Side-chain preferences of a minibinder against a Synechococcus iron ABC transporter substrate-binding protein

The binder covers a surface of the Synechococcus iron ABC transporter substrate-binding protein where methionines and leucines, on a short helix and the loop beyond it, lie among lysines and arginines. All structures here are computed rather than measured, as is every judgment of whether a change strengthens, weakens or preserves binding.

Target sequence: MVSGEIMATIRFVNENREIVVAEGANLRLKALENQIDLYKMMAKLLNCGGNGQCGTCVVEIVEGAENLSPRTEAENRKLKRKPDTYRLACQTKVLGDVAVKTKP

Starting 72-residue minibinder: SMVLEALIMEIMRRLYRWARRNPDIEMDKLEKESYRIMKELRHDERFRSLFRRYSERELERKIDKWVNRNKQ

Modelled complex:
């Protein structure tokens, strides 16, 4: 733990893993850095680089949605037929403790 | 295998072309298109032996393994 920095815990429910990140961390990048298998196979084949254009880094927020950055317009467009608990990991900053389900 | 890699490259090519025509991609639509492409390629003579040898689940596992090693 880094002294003087605000930290948040991301719990990956399917993987039974927790990681600690600095406030404001990008959910996709931290998941990948920690070897969380974020993408379904077909999404890996498409690989849009995490810019929100292809809608493939989908996660479900099971706890702590209030601790995330607001949904972006890209997310609203790509997830319009999904519950409000669905996010694009590449568009999501972690501002506090959160529990996340990969590959919903 | 060279045949598996050729199959993967063809799937990728078709998905990429589809994605360019469909700017509002949702994961459900991507999965549906992916399975349609696989069904079409089952009848392509280049890949027929591969689809006879392996079940769809086995092929998916092999593709995922290849992608994990080759797309970083």
């Amino acid at each position: 733990m880094v002294s003087g920095e605000i930290m948040a815990t991301i719990r990956f429910v399917n993987e039974n893993r927790e990681i600690v990140v600095a406030e404001g961390a990008n959910l996709r990048l931290k998941a990948l850095e920690n070897q969380i298998d974020l993408y379904k196979m077909m999404a890996k084949l498409l690989n849009c680089g995490g810019n929100g254009q292809c809608g493939t880094c989908v996660v479900e927020i099971v706890e702590g949605a209030e601790n995330l950055s607001p949904r972006t317009e890209a997310e609203n467009r790509k997830l319009k037929r999904k519950p409000d608990t669905y996010r694009l990991a590449c568009q999501t900053k972690v501002l506090g403790d959160v529990a996340v389900k990969t590959k919903p | 295998s060279m045949v598996l890699e050729a199959l993967i490259m063809e799937i990728m090519r078709r998905l990429y072309r589809w994605a360019r025509r469909n700017p509002d991609i949702e994961m459900d639509k991507l999965e549906k298109e992916s399975y349609r492409i696989m069904k079409e390629l089952r009848h392509d003579e280049r890949f027929r032996s591969l689809f006879r040898r392996y079940s769809e689940r086995e092929l998916e596992r092999k593709i995922d393994k290849w992608v994990n090693r080759n797309k970083q």

Each round alters the baseline, meaning the best design so far, and every change refers to a binder residue.

(1) Compared with the baseline, the binder carrying p.Leu30Ile shows a predicted loss of affinity. Leu30, in helix 2, nestles against target Met42, Ala43 and Leu46, whereas the variant cannot be placed reliably. Isoleucine is similarly hydrophobic but branches nearer the backbone, which suggests that shape matters here.

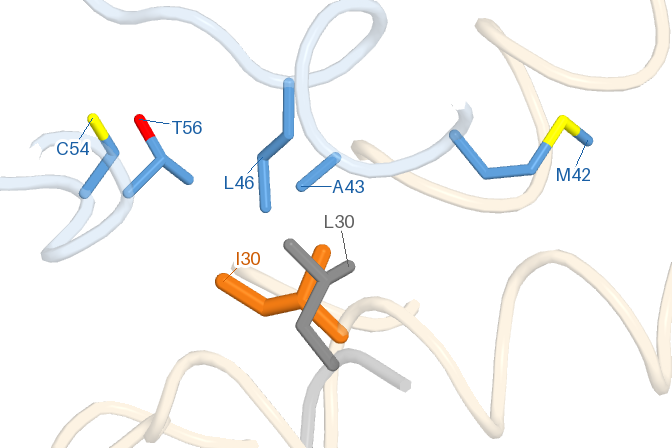
Position 30 in p.Leu30Ile, with the old side chain gray, the new one orange and target residues, including Met42, Ala43 and Leu46, blue. Throughout, dashed lines are the polar contacts of just the one model drawn; some don't hold up in repeat predictions, and the text doesn't count them.

(2) Pairing p.Tyr16Leu with p.Leu30Val is expected to loosen binding. Tyr16, in helix 1, only grazes target Leu46, and no dependable complex emerges for the pair. Valine branches early, like isoleucine, and may fit position 30 poorly, although the two changes cannot be separated.

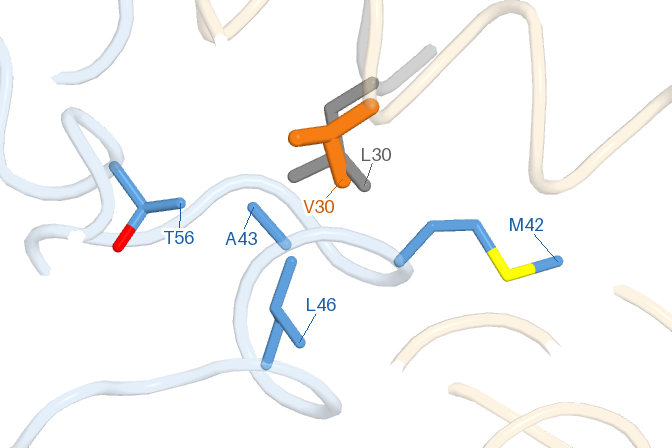
The p.Leu30Val change beside target Met42, Ala43, Leu46 and Thr56.

(3) For p.Met12Leu, the modelled effect on binding is strongly unfavorable. Met12, in helix 1, rests on target Leu45, and the variant has no well-defined bound position. A branched leucine may lack the reach and flexibility of methionine.

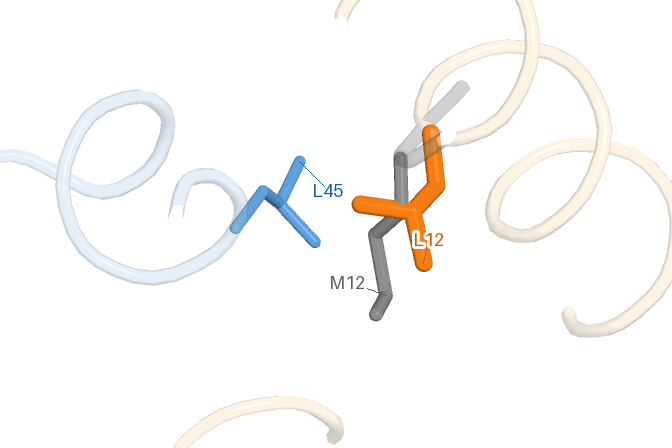
The p.Met12Leu change beside target Leu45.

(4) Relative to the baseline, p.Glu31Asp lowers the computed affinity. Glu31, in helix 2, forms a salt bridge with target Lys40. Aspartate keeps the charge but may be too short to reach, an inference that the variant's uncertain placement cannot confirm.

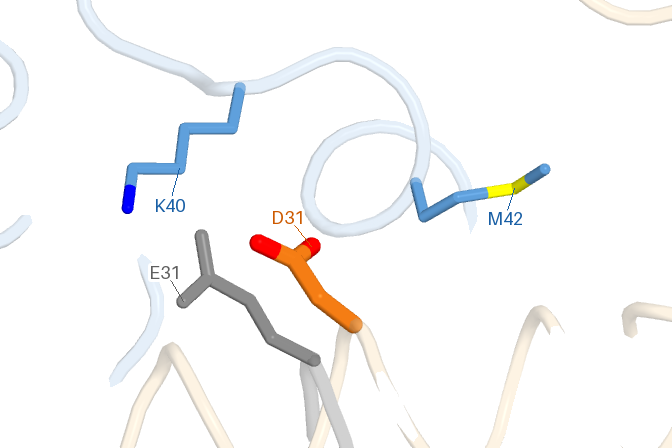
The p.Glu31Asp change with target Lys40 and Met42.

(5) With p.Pro23Arg and p.Glu60Arg, binding is predicted to be far looser. Loop residue Pro23 hydrogen-bonds through its backbone to target Lys78, while Glu60, in helix 4, lies against target Met41. The variant finds no reliable fit, perhaps because added positive charge suits this basic surface poorly.

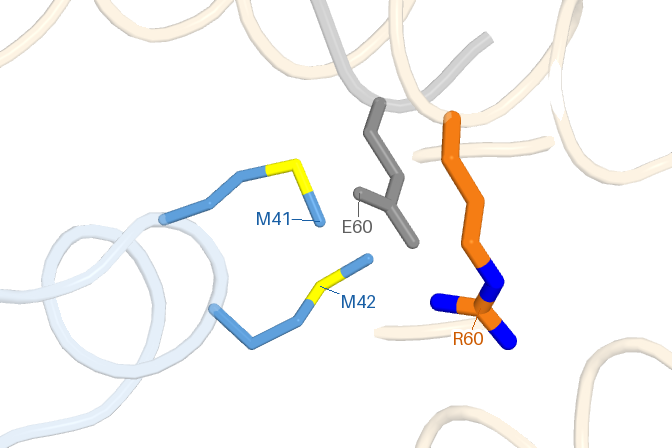
The p.Glu60Arg change near target Met41 and Met42.

(6) The combination of p.Ala19Glu and p.Glu26Phe is computed to be unfavorable. Ala19, in helix 1, touches target Leu46, and loop residue Glu26 pairs with target Arg81. Either a charge beside leucine or the forfeited salt bridge could be responsible, but the new contacts are unresolved.

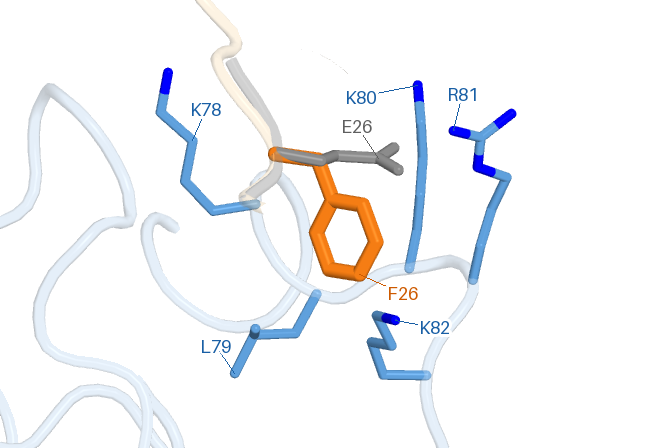
The p.Glu26Phe change overlaid on the earlier design's pose, with target Lys78, Arg81 and Lys82.

(7) Against the baseline, the binder carrying p.Glu60Lys loses predicted affinity. Glu60's contact with target Met41 gives way to an uncertain arrangement. This isolated charge reversal suggests that a cation is unwelcome here, in keeping with round 5. The starting design remains the baseline.

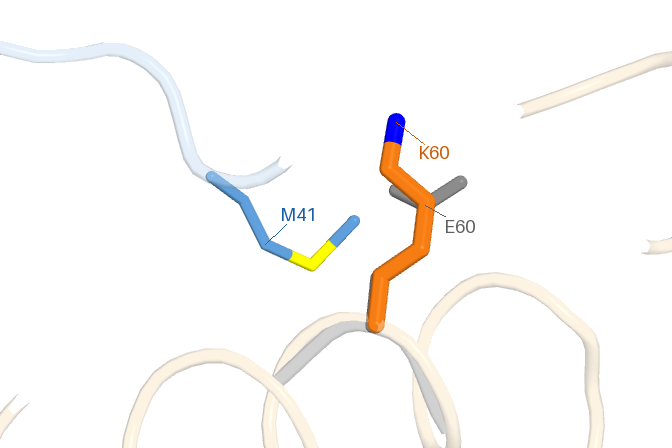
The p.Glu60Lys change overlaid on the earlier design's pose, with target Met41.

(8) With p.Glu26Asp, binding is expected to be far tighter, and the change is carried forward. The shorter loop residue trades its salt bridge with target Arg81 for packing against Lys78. Elsewhere, binder Ile11 now meets target Met42 and Leu45, and binder Met12 reaches target Cys48, so the gain may reflect a wider resettling of the interface.

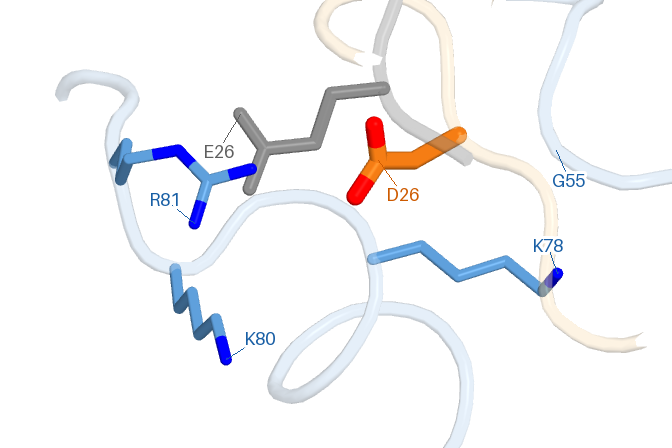
The p.Glu26Asp change among target Gly55, Lys78, Lys80 and Arg81.

(9) Together, p.Ala19Gln and p.Asp24Gln are modelled as strongly unfavorable. Loop residue Asp24 forms salt bridges with target Arg77 and Lys78, while Ala19 brushes target Leu46 and Asn51. No trustworthy complex results, and either lost charge or added bulk might explain this.

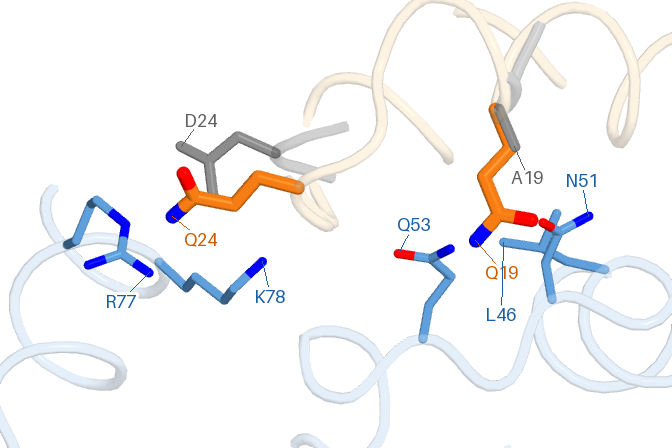
The p.Asp24Gln and p.Ala19Gln changes overlaid on the earlier design's pose, with target Leu46, Asn51, Arg77 and Lys78.

(10) Compared with the baseline, the binder carrying p.Ile25Phe and p.Ser34Phe gains predicted affinity, and both changes are kept. Loop position 25 moves from target Gln53 to Leu46 and Cys54, retaining its backbone hydrogen bond to Lys78. In helix 2, Phe34 extends the serine's contact with target Met42 to Met41 and Leu45. Binder Tyr16 and Ala19 settle onto target Leu46, and binder Met27 onto target Met42, while the contacts gained by Ile11 and Met12 in round 8 disappear. The rings plausibly bury more hydrophobic surface, though neither can be credited alone.

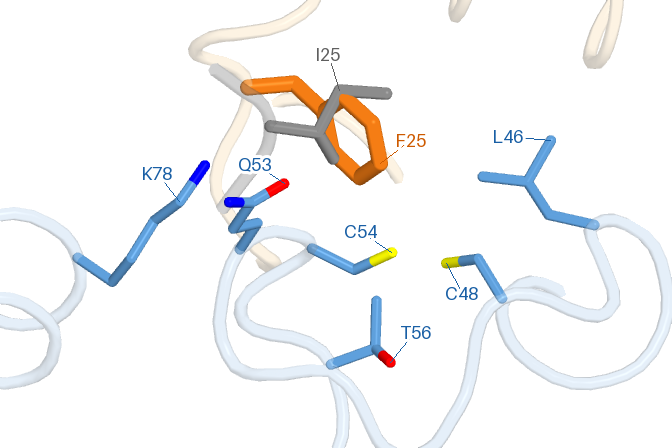
The p.Ile25Phe change among target Leu46, Gln53, Cys54 and Lys78.

(11) With p.Tyr16Lys and p.Asp64Glu, computed binding is about the same, and the baseline stands. Lys16 still leans on target Leu46 but loses the tyrosine's hydrogen bond to the Leu45 backbone. In helix 4, Glu64 keeps the contact with target Met41 while approaching the like-charged Asp37. Preserved packing may explain the tolerance.

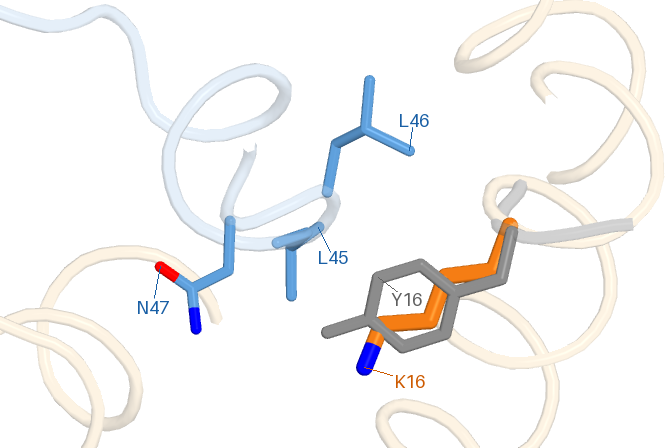
The p.Tyr16Lys change beside target Leu45, Leu46 and Asn47.

(12) For p.Ala19Arg with p.Glu31Leu, the predicted effect is strongly unfavorable. Ala19 sits against target Leu46, and Glu31 bridges to target Lys40 while touching Met42. Arginine may crowd the first site, and leucine cannot form a salt bridge at the second, but the variant's bound geometry is undetermined.

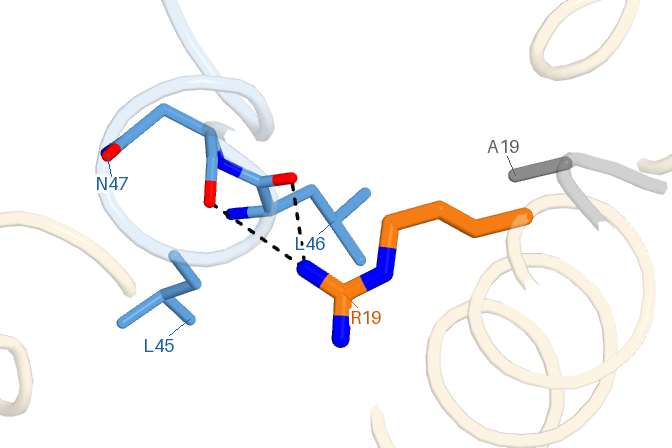
The p.Ala19Arg change near target Leu45, Leu46 and Asn47.

(13) Relative to the baseline, p.Lys29Asp and p.Val67Ala raise the modelled affinity, and both are carried forward. Lys29, in helix 2, has no lasting target contact, whereas Asp29 forms a salt bridge with target Arg81. In helix 4, Ala67 retains the valine's contact with target Lys44 but not Leu45, and binder Ala19 leaves target Leu46. The new charge pair is the likelier cause, although it is not tested alone.

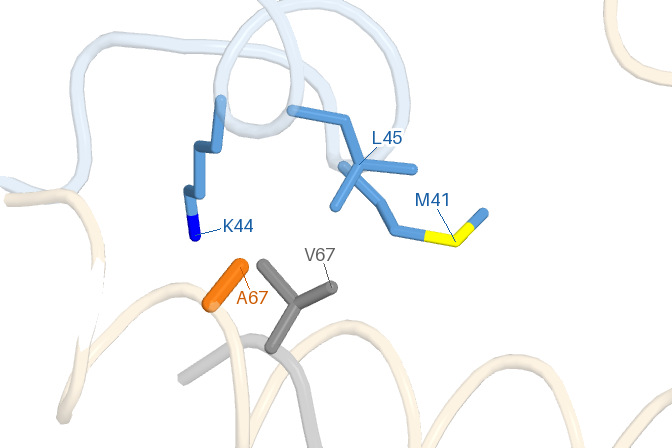
The p.Val67Ala change with target Met41, Lys44 and Leu45.

(14) With p.Asp24Tyr and p.Asn68Tyr, expected binding is practically indistinguishable from the baseline, so neither is kept. Position 24 only skims target Lys78 with either side chain. In helix 4, Tyr68 replaces a hydrogen bond to target Lys44 with packing against Asp37 and Lys44, and binder Ala67 reaches target Leu45. These exchanges appear to balance.

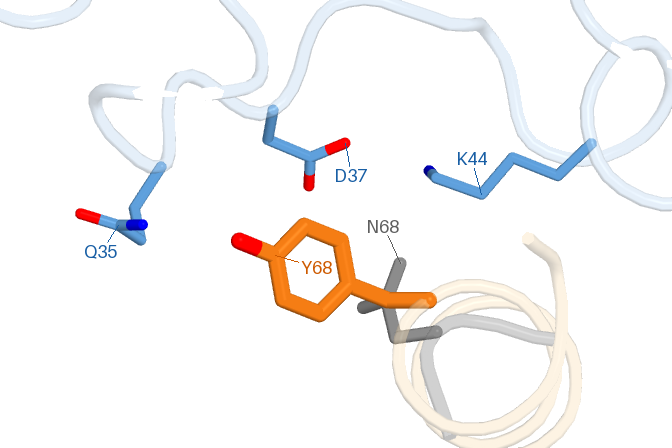
The p.Asn68Tyr change beside target Gln35, Asp37 and Lys44.

(15) The pair p.Met12Gln and p.Lys71Leu has essentially no predicted effect and is set aside. Gln12 preserves the contact with target Leu45 and adds a hydrogen bond to its backbone. In helix 4, Leu71 keeps the lysine's contact with target Leu45 but not Lys44. Given round 3, position 12 seems to prefer a long side chain that does not branch early.

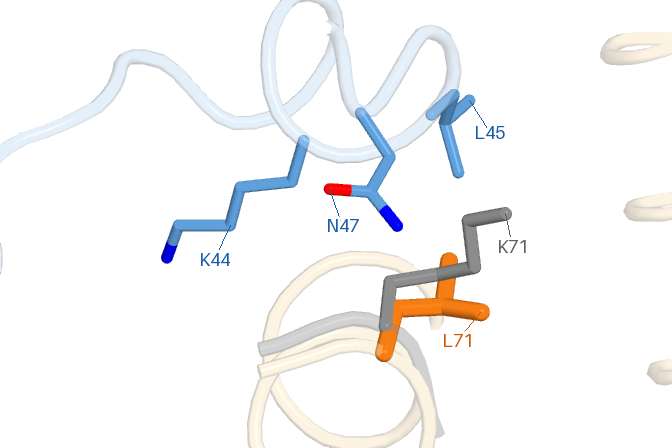
The p.Lys71Leu change near target Lys44, Leu45 and Asn47.

(16) Against the baseline, the binder carrying p.Tyr16Trp and p.Tyr35Ser shows little difference in computed affinity and is not adopted. Where Tyr16 hardly reaches target Leu46, Trp16 lies against it and hydrogen-bonds to its backbone, and binder Glu31 adds packing against target Lys40. However, Ser35, in helix 2, gives up target Met42, as does binder Met27, and binder Phe34 loses target Leu45. Gains and losses may cancel.

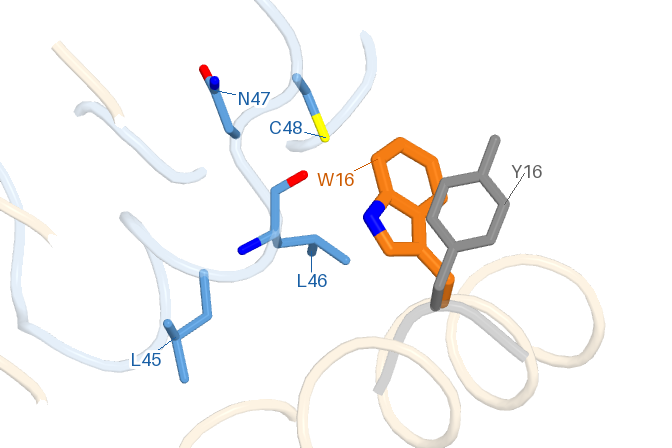
The p.Tyr16Trp change with target Leu45, Leu46, Asn47 and Cys48.

The best design overall is that of round 13, which carries p.Ile25Phe, p.Glu26Asp, p.Lys29Asp, p.Ser34Phe and p.Val67Ala. Its interface is modelled with confidence, and it is predicted to bind far better than the start.

Final sequence: SMVLEALIMEIMRRLYRWARRNPDFDMDDLEKEFYRIMKELRHDERFRSLFRRYSERELERKIDKWANRNKQ

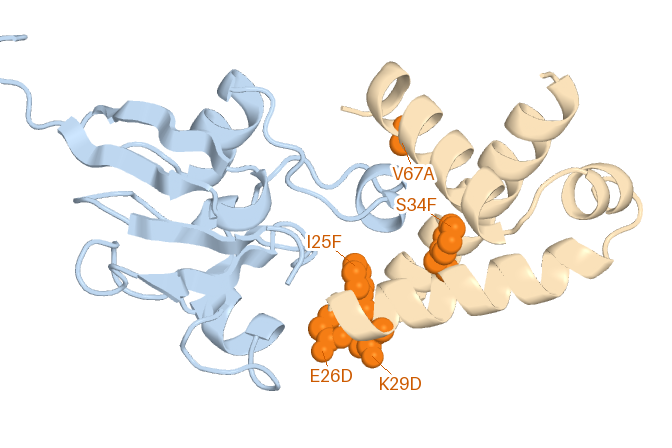
The whole final complex, with the target pale blue, the binder pale orange and side chains that differ from the start as orange spheres.

The predictions favor a binder that covers target Met41, Met42, Leu45 and Leu46 with well-fitted hydrophobic side chains. Binder Met12, Leu15, Met27, Leu30 and Ile63 supply these, along with the jointly introduced Phe25 and Phe34. Around them, acidic side chains meet the basic rim: in the final model, binder Asp26 and Asp29 pair with target Arg81, Asp28 with target Lys82, and Glu31 with target Lys40. Length matters, with aspartate preferred at binder position 26 and glutamate at 31, while positions 16, 64, 68 and 71 appear more permissive in the combinations tried. The predictions argue against early branching at 30, leucine at 12 and positive charge at 60. Larger residues at 19 are also suspect, although each was tested alongside the removal of an acidic side chain.